Mutating an antibody Fv against a DUF4926 domain-containing protein

Our target is a bacterial DUF4926 domain-containing protein: MDFRLLDVVRLEVNVPDEGLVKGAMGTIVHEFFVPDIAYEVEFADSQGRTTAQLTLLPSQLSLLARI

We start from this Fv, numbered sequentially along each chain: VH: EVQLVQSGAEVKKPGASVKVSCKASGYTLRHGVIHWVRQAPGQGLEWIGYILLVVGTATYRRKFQGRVTMTADTSTSTVYMELSSLRSEDTAVYYCARQRYLGGASVLLYWGQGTLVTVSS VL: DVQVTQSPSSLSASVGDRVTITCRSSQSIEDSDGYYDLSWYLHKPGKAPQLLIYEASTRASGVPDRFSGSGSGTDFTLTISSLQPEDFATYYCQQEDNDIWTFGQGTKVEIK

All the structures and binding outcomes we discuss are computed, and none has been measured.

The first mutant combines heavy-chain H31R and V54A, and it is predicted to be deleterious. In CDR-H1, H31 rests against target L54 and L56 and hydrogen-bonds to T55 on the same strand. In CDR-H2, V54 touches target T55 and L57. The mutant cannot be placed reliably, so we can only suspect that flexible arginine and small alanine loosen this fit.

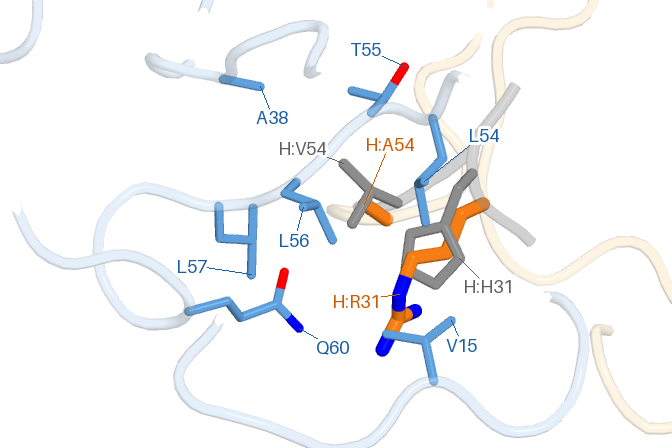
Heavy-chain H31R and V54A near target L54, T55, L56 and L57, with old side chains gray, new ones orange and target residues blue. In every panel, a dashed line is a polar contact in that particular model; the text goes by what most predictions agree on, which may be fewer bonds.

Next come heavy-chain Y50L, L52N and R100M, together predicted to be deleterious. In CDR-H2, Y50 hydrogen-bonds to the backbone of target V34 while L52 covers target F32 and T55. In CDR-H3, R100 bonds to target Q53. The new arrangement is uncertain, but the mutations remove hydrogen-bonding groups and make a hydrophobic contact polar.

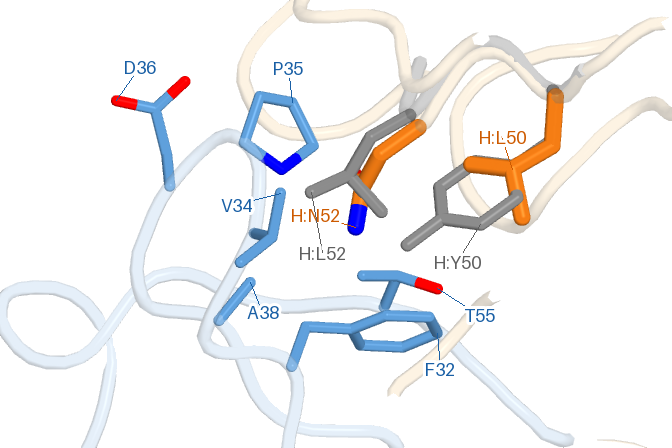
Heavy-chain Y50L and L52N, overlaid on the earlier pose, near target F32, V34 and T55.

Pairing heavy-chain V54A with Y101R is also predicted to be deleterious. The CDR-H3 tyrosine lies against target V29, H30 and E40, and its backbone bonds to target Q53. Without a dependable structure, we cannot separate losing that ring from trimming the valine.

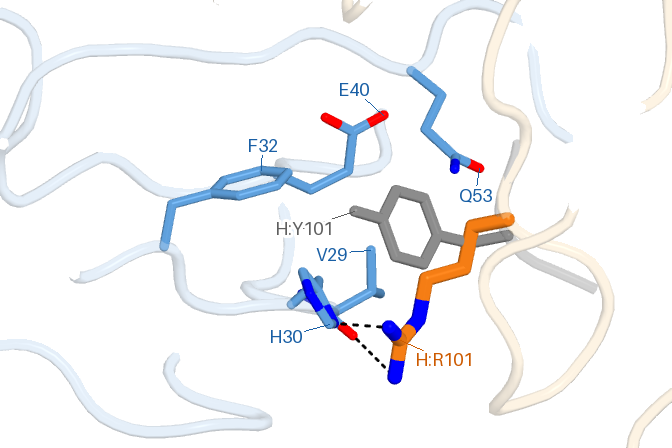
Heavy-chain Y101R beside target V29, H30 and E40.

For heavy-chain L52I with R100D, the predicted effect is deleterious. Isoleucine moves a branch point beside target F32, and aspartate shortens and reverses the charge of the partner of target Q53. Either could matter, and the new contacts are unresolved.

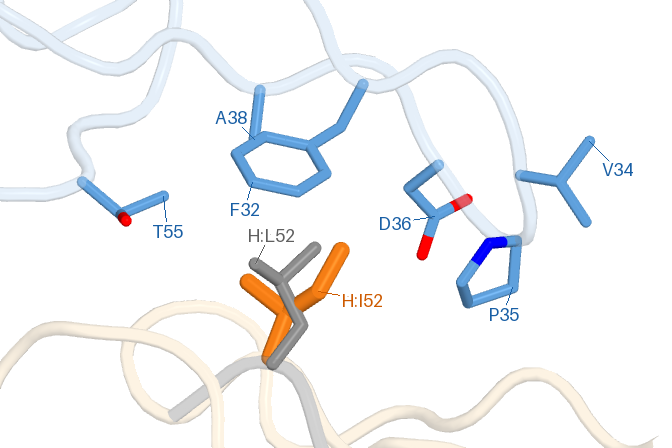
Heavy-chain L52I beside target F32 and T55.

Now take heavy-chain R100S with light-chain D99S, a pair predicted to be deleterious. The arginine hydrogen-bonds to target Q53, and the CDR-L3 aspartate to target H30. Serines may be too short to reach, although we have no trustworthy placement to check.

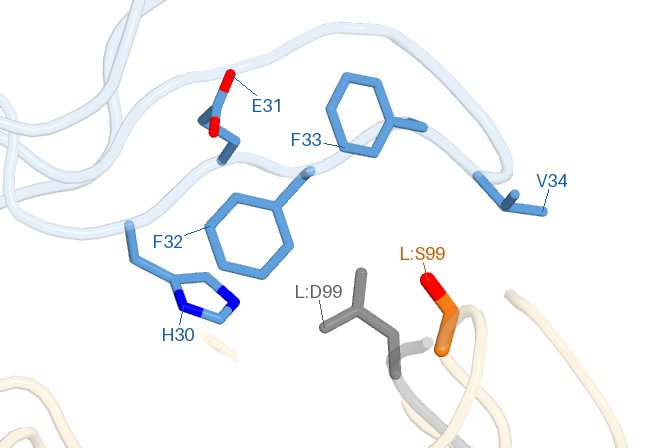
Light-chain D99S near target H30, F32 and F33.

Heavy-chain V33H with R100Q is likewise predicted to be deleterious. In CDR-H1, V33 offers target F32 a small hydrophobic surface. A bulkier, polar histidine may crowd that ring, and glutamine may miss target Q53, but the complex is too uncertain to tell.

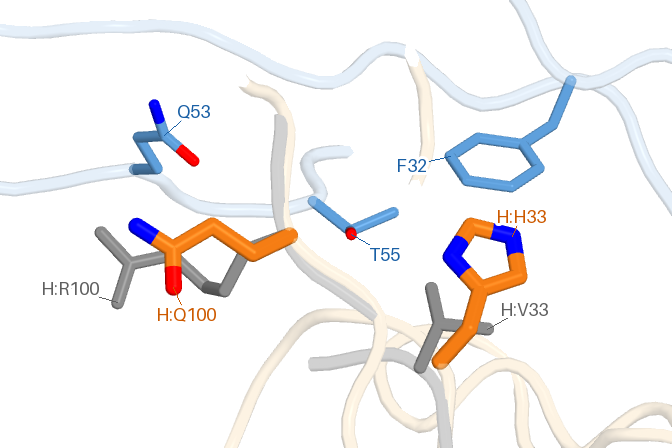
Heavy-chain V33H and R100Q, overlaid on the earlier pose, near target F32, Q53 and T55.

What about heavy-chain Y50E with R100K? It is predicted to be deleterious, again without a clear binding mode. Lysine preserves the charge near target Q53, while glutamate replaces the aromatic residue that reaches target V34, possibly stranding a charge in hydrophobic surroundings.

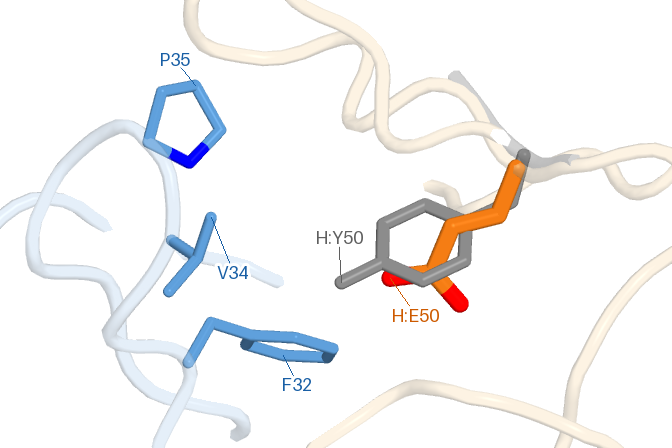
Heavy-chain Y50E near target F32, V34 and P35.

We turn to heavy-chain H31Y, I34F and Y101R, which together are predicted to be neutral. Y31 keeps the packing along the target strand and extends to target V15. R101 adds hydrogen bonds to target H30 and the backbone of target V29. Heavy-chain position 34 makes no lasting contact either way. Meanwhile, heavy-chain R30 loses its salt bridge to target D17, perhaps cancelling the gains.

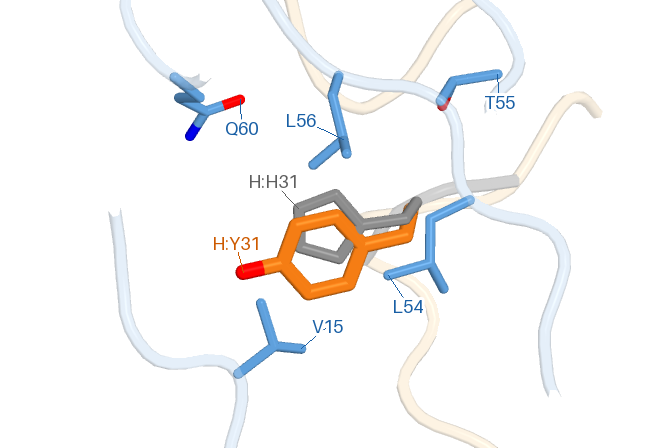
Heavy-chain H31Y beside target V15, L54, T55 and L56.

Combine heavy-chain G32P with Y101R, and the mutant is predicted to be deleterious. G32 only grazes target T55, and the mutant's contacts cannot be assigned. Since the arginine is tolerated in the previous mutant, suspicion falls on proline, whose rigid backbone could distort CDR-H1.

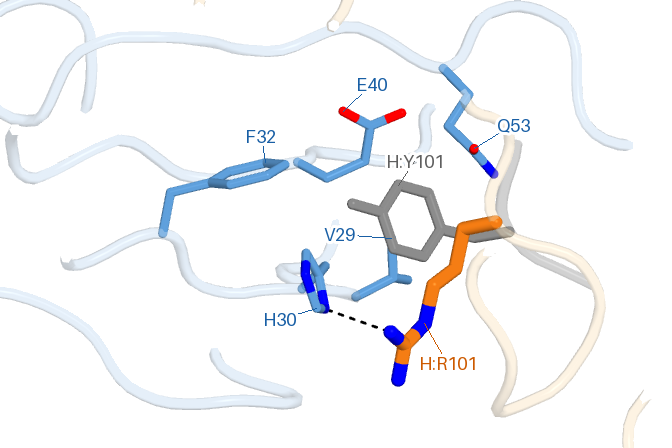
Heavy-chain Y101R near target V29, H30 and Q53.

Heavy-chain H31Y, R100K and Y101R make a mutant that is predicted to be neutral. Y31 again reaches target V15, and R101 again bonds to target V29 and H30. Against that, K100 gives up the hydrogen bond to target Q53 and heavy-chain L52 leaves target T55, which may even things out. Our working design is still the starting Fv.

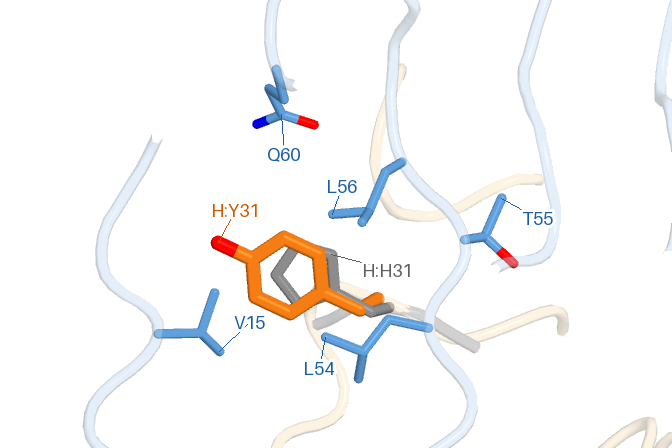
Heavy-chain H31Y among target V15, L54 and L56.

Consider heavy-chain T57S with Y101R. This pair is predicted to be beneficial and becomes the working design. In CDR-H2, serine keeps threonine's packing against target P35 and its hydrogen bond to target D36. R101 gives up tyrosine's contact with target E40, but stays against target V29 and H30 and hydrogen-bonds to both, while light-chain D99 loses its bond to that histidine. A long side chain tipped with donors plausibly suits this strand's backbone. Still, other mutants carrying Y101R show no gain, so we cannot credit arginine alone.

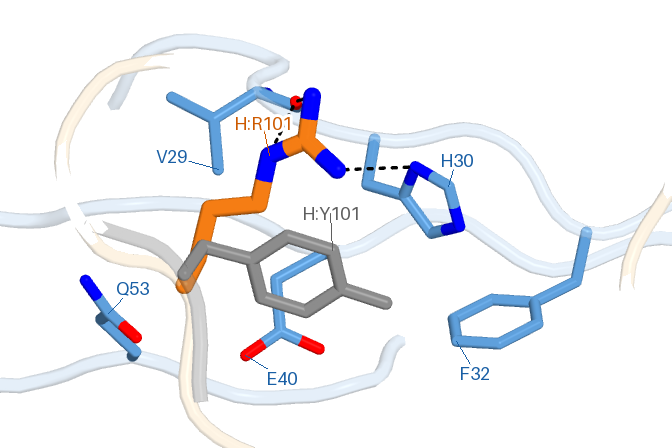
Heavy-chain Y101R with target V29, H30, E40 and Q53.

On that background, heavy-chain Q99N, R100D and R101W are predicted to be strongly deleterious. Q99 only brushes target H30 and F32, but its CDR-H3 neighbors bond to target Q53, V29 and H30. No reliable complex emerges. Swapping consecutive arginines for an acid and a rigid ring probably disrupts that network.

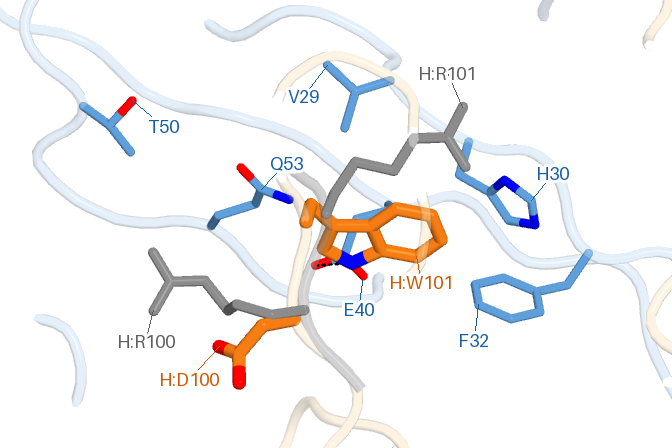
Heavy-chain R100D and R101W near target V29, H30, E40 and Q53.

With heavy-chain H31Y, Q99T and R101H, the predicted effect is neutral. Y31 adds packing against target V15 and L56, while T99 has no persistent contact. H101 holds the backbone of target V29 but lets go of target H30. Elsewhere, heavy-chain L52 shifts from target T55 to P35, and light-chain D99 bonds to the backbone of target F33. Gains and losses seem to balance, and we keep the working design.

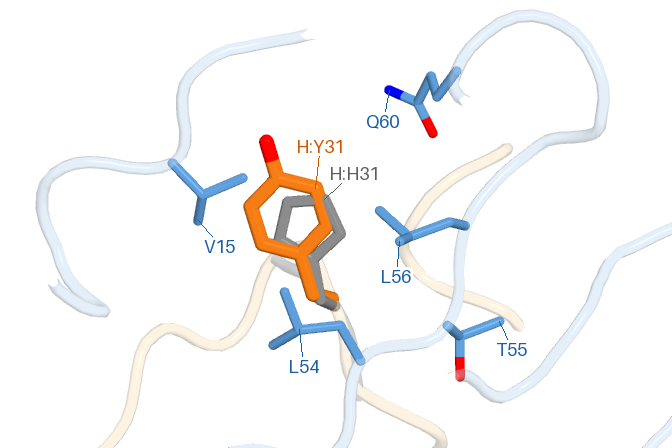
Heavy-chain H31Y next to target V15, T55 and L56.

Our next mutant carries heavy-chain H31Y, Q99W and S106N. It is predicted to be strongly beneficial, and all three mutations enter the working design. Where glutamine hardly made contact, W99 lies against target H30, F32 and E40. Y31 spans target V15, L54 and L56, and N106, like the serine before it, merely skims target H30. Heavy-chain L52 and R101 lose packing against target T55 and H30, respectively. Because earlier H31Y combinations are neutral, the broad tryptophan ring filling spare space is the likeliest explanation, though no mutant isolates it.

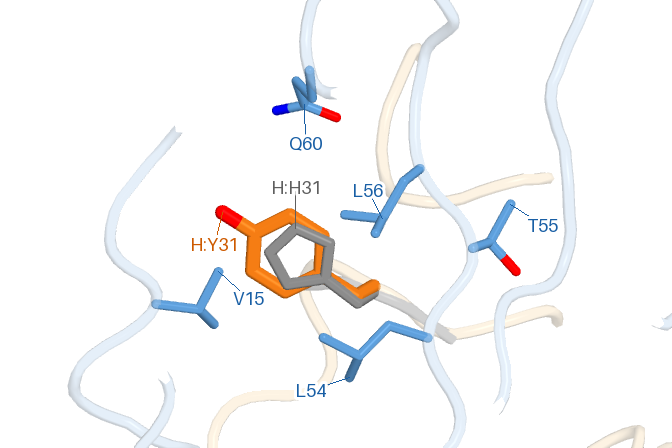
Heavy-chain H31Y with target V15, L54, T55 and L56.

From here, heavy-chain Y31L with V55F is predicted to be strongly deleterious. Leucine keeps tyrosine's partners, and F55 in CDR-H2 spreads from target D36 onto P35, I37, A38 and L57. Heavy-chain T28 and R98 even gain hydrogen bonds to target E18 and Q53. However, heavy-chain Y50 comes off target F32, and heavy-chain S57 loses its bond to target D36. Phenylalanine may displace its own loop, but the contacts do not readily explain so large a setback.

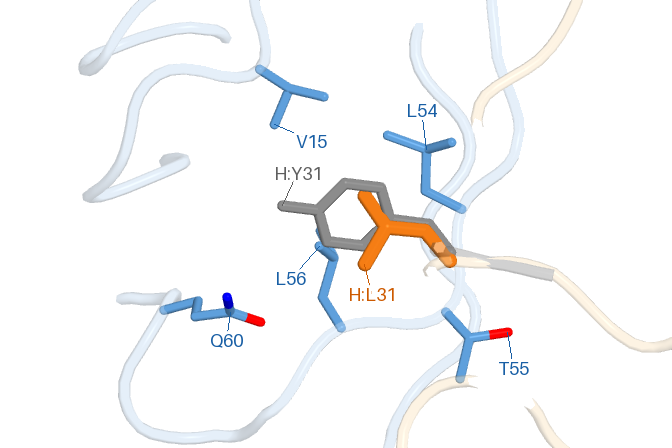
Heavy-chain Y31L beside target V15, L54 and L56.

Heavy-chain T28Q, S57N and R100D are also predicted to be strongly deleterious. Q28 settles against target D17, while D100 loses arginine's faint contact with target Q53. N57 trades the hydrogen bond to target D36 for one to the backbone of target V34, a residue heavy-chain T59 now touches. Heavy-chain V55 also leaves target D36, moving to L57. Releasing that aspartate could be costly, as could adding negative charge near an acidic target.

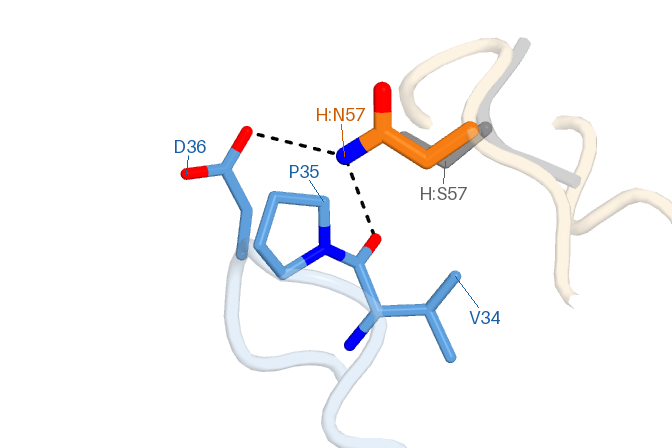
Heavy-chain S57N beside target V34, P35 and D36.

Then we have heavy-chain I34M with L53A, which is predicted to be beneficial and joins the working design. Neither position steadily touches the target, before or after. The new contact is a hydrogen bond from heavy-chain T28 to target E18. Repacking within CDR-H1 and CDR-H2 may position the loops better, but that is an inference.

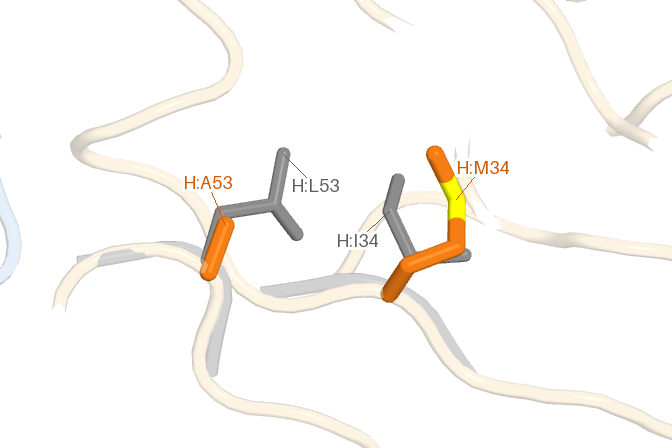
Heavy-chain I34M and L53A, with no target residue close enough to show.

Put heavy-chain Y31L together with W99F, and the result is predicted to be strongly deleterious. Both smaller residues keep the same packing partners, although the backbone of L31 loses a hydrogen bond to the side chain of target T55. That small difference explains little. Perhaps tyrosine and tryptophan cover the same surfaces more fully.

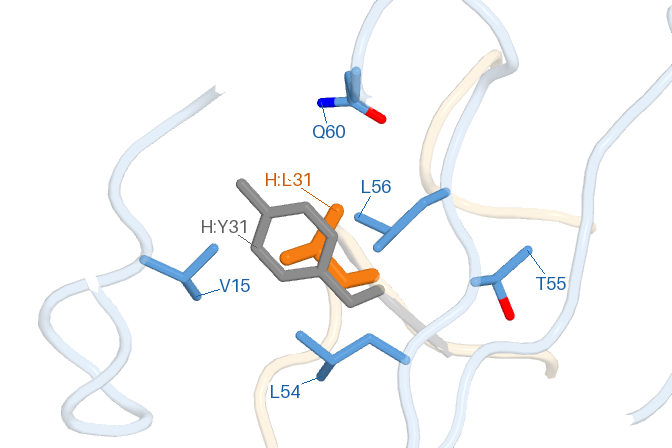
Heavy-chain Y31L near target V15, L54, T55 and L56.

The best design therefore carries heavy-chain H31Y, I34M, L53A, T57S, Q99W, Y101R and S106N, with an unchanged light chain. Its interface is confidently modelled, and it is predicted to bind far better than the start.

Here is its sequence: VH: EVQLVQSGAEVKKPGASVKVSCKASGYTLRYGVMHWVRQAPGQGLEWIGYILAVVGSATYRRKFQGRVTMTADTSTSTVYMELSSLRSEDTAVYYCARWRRLGGANVLLYWGQGTLVTVSS VL: DVQVTQSPSSLSASVGDRVTITCRSSQSIEDSDGYYDLSWYLHKPGKAPQLLIYEASTRASGVPDRFSGSGSGTDFTLTISSLQPEDFATYYCQQEDNDIWTFGQGTKVEIK

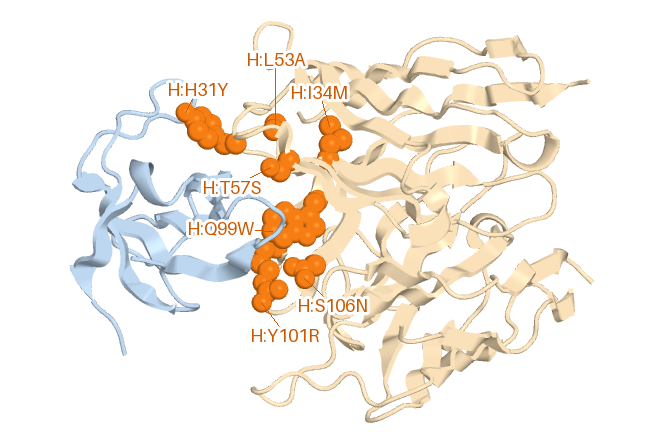
The final complex, with the target pale blue, the binder pale orange and side chains that differ from the start as orange spheres.

So what does this target want? The predictions favor large aromatics at two heavy-chain positions: tyrosine at 31, covering target V15, L54 and L56 while pairing backbones with T55, and tryptophan at 99, against target H30, F32 and E40. They also favor a long hydrogen-bond donor at heavy-chain 101 for target V29 and H30, and a small hydroxyl residue at heavy-chain 57 for target D36. Heavy-chain V33, Y50 and L52 give target F32 hydrophobic company, while compact valines at heavy-chain 54 and 55 meet target L57 and D36.

Within the heavy chain, the predictions disfavor combinations that put leucine or arginine at 31, proline at 32, phenylalanine at 55 or aspartate at 100, shrink V54 or W99, or bring polar replacements around target F32. Because every mutant changes several residues, these preferences are firmer for the combinations than for any single mutation.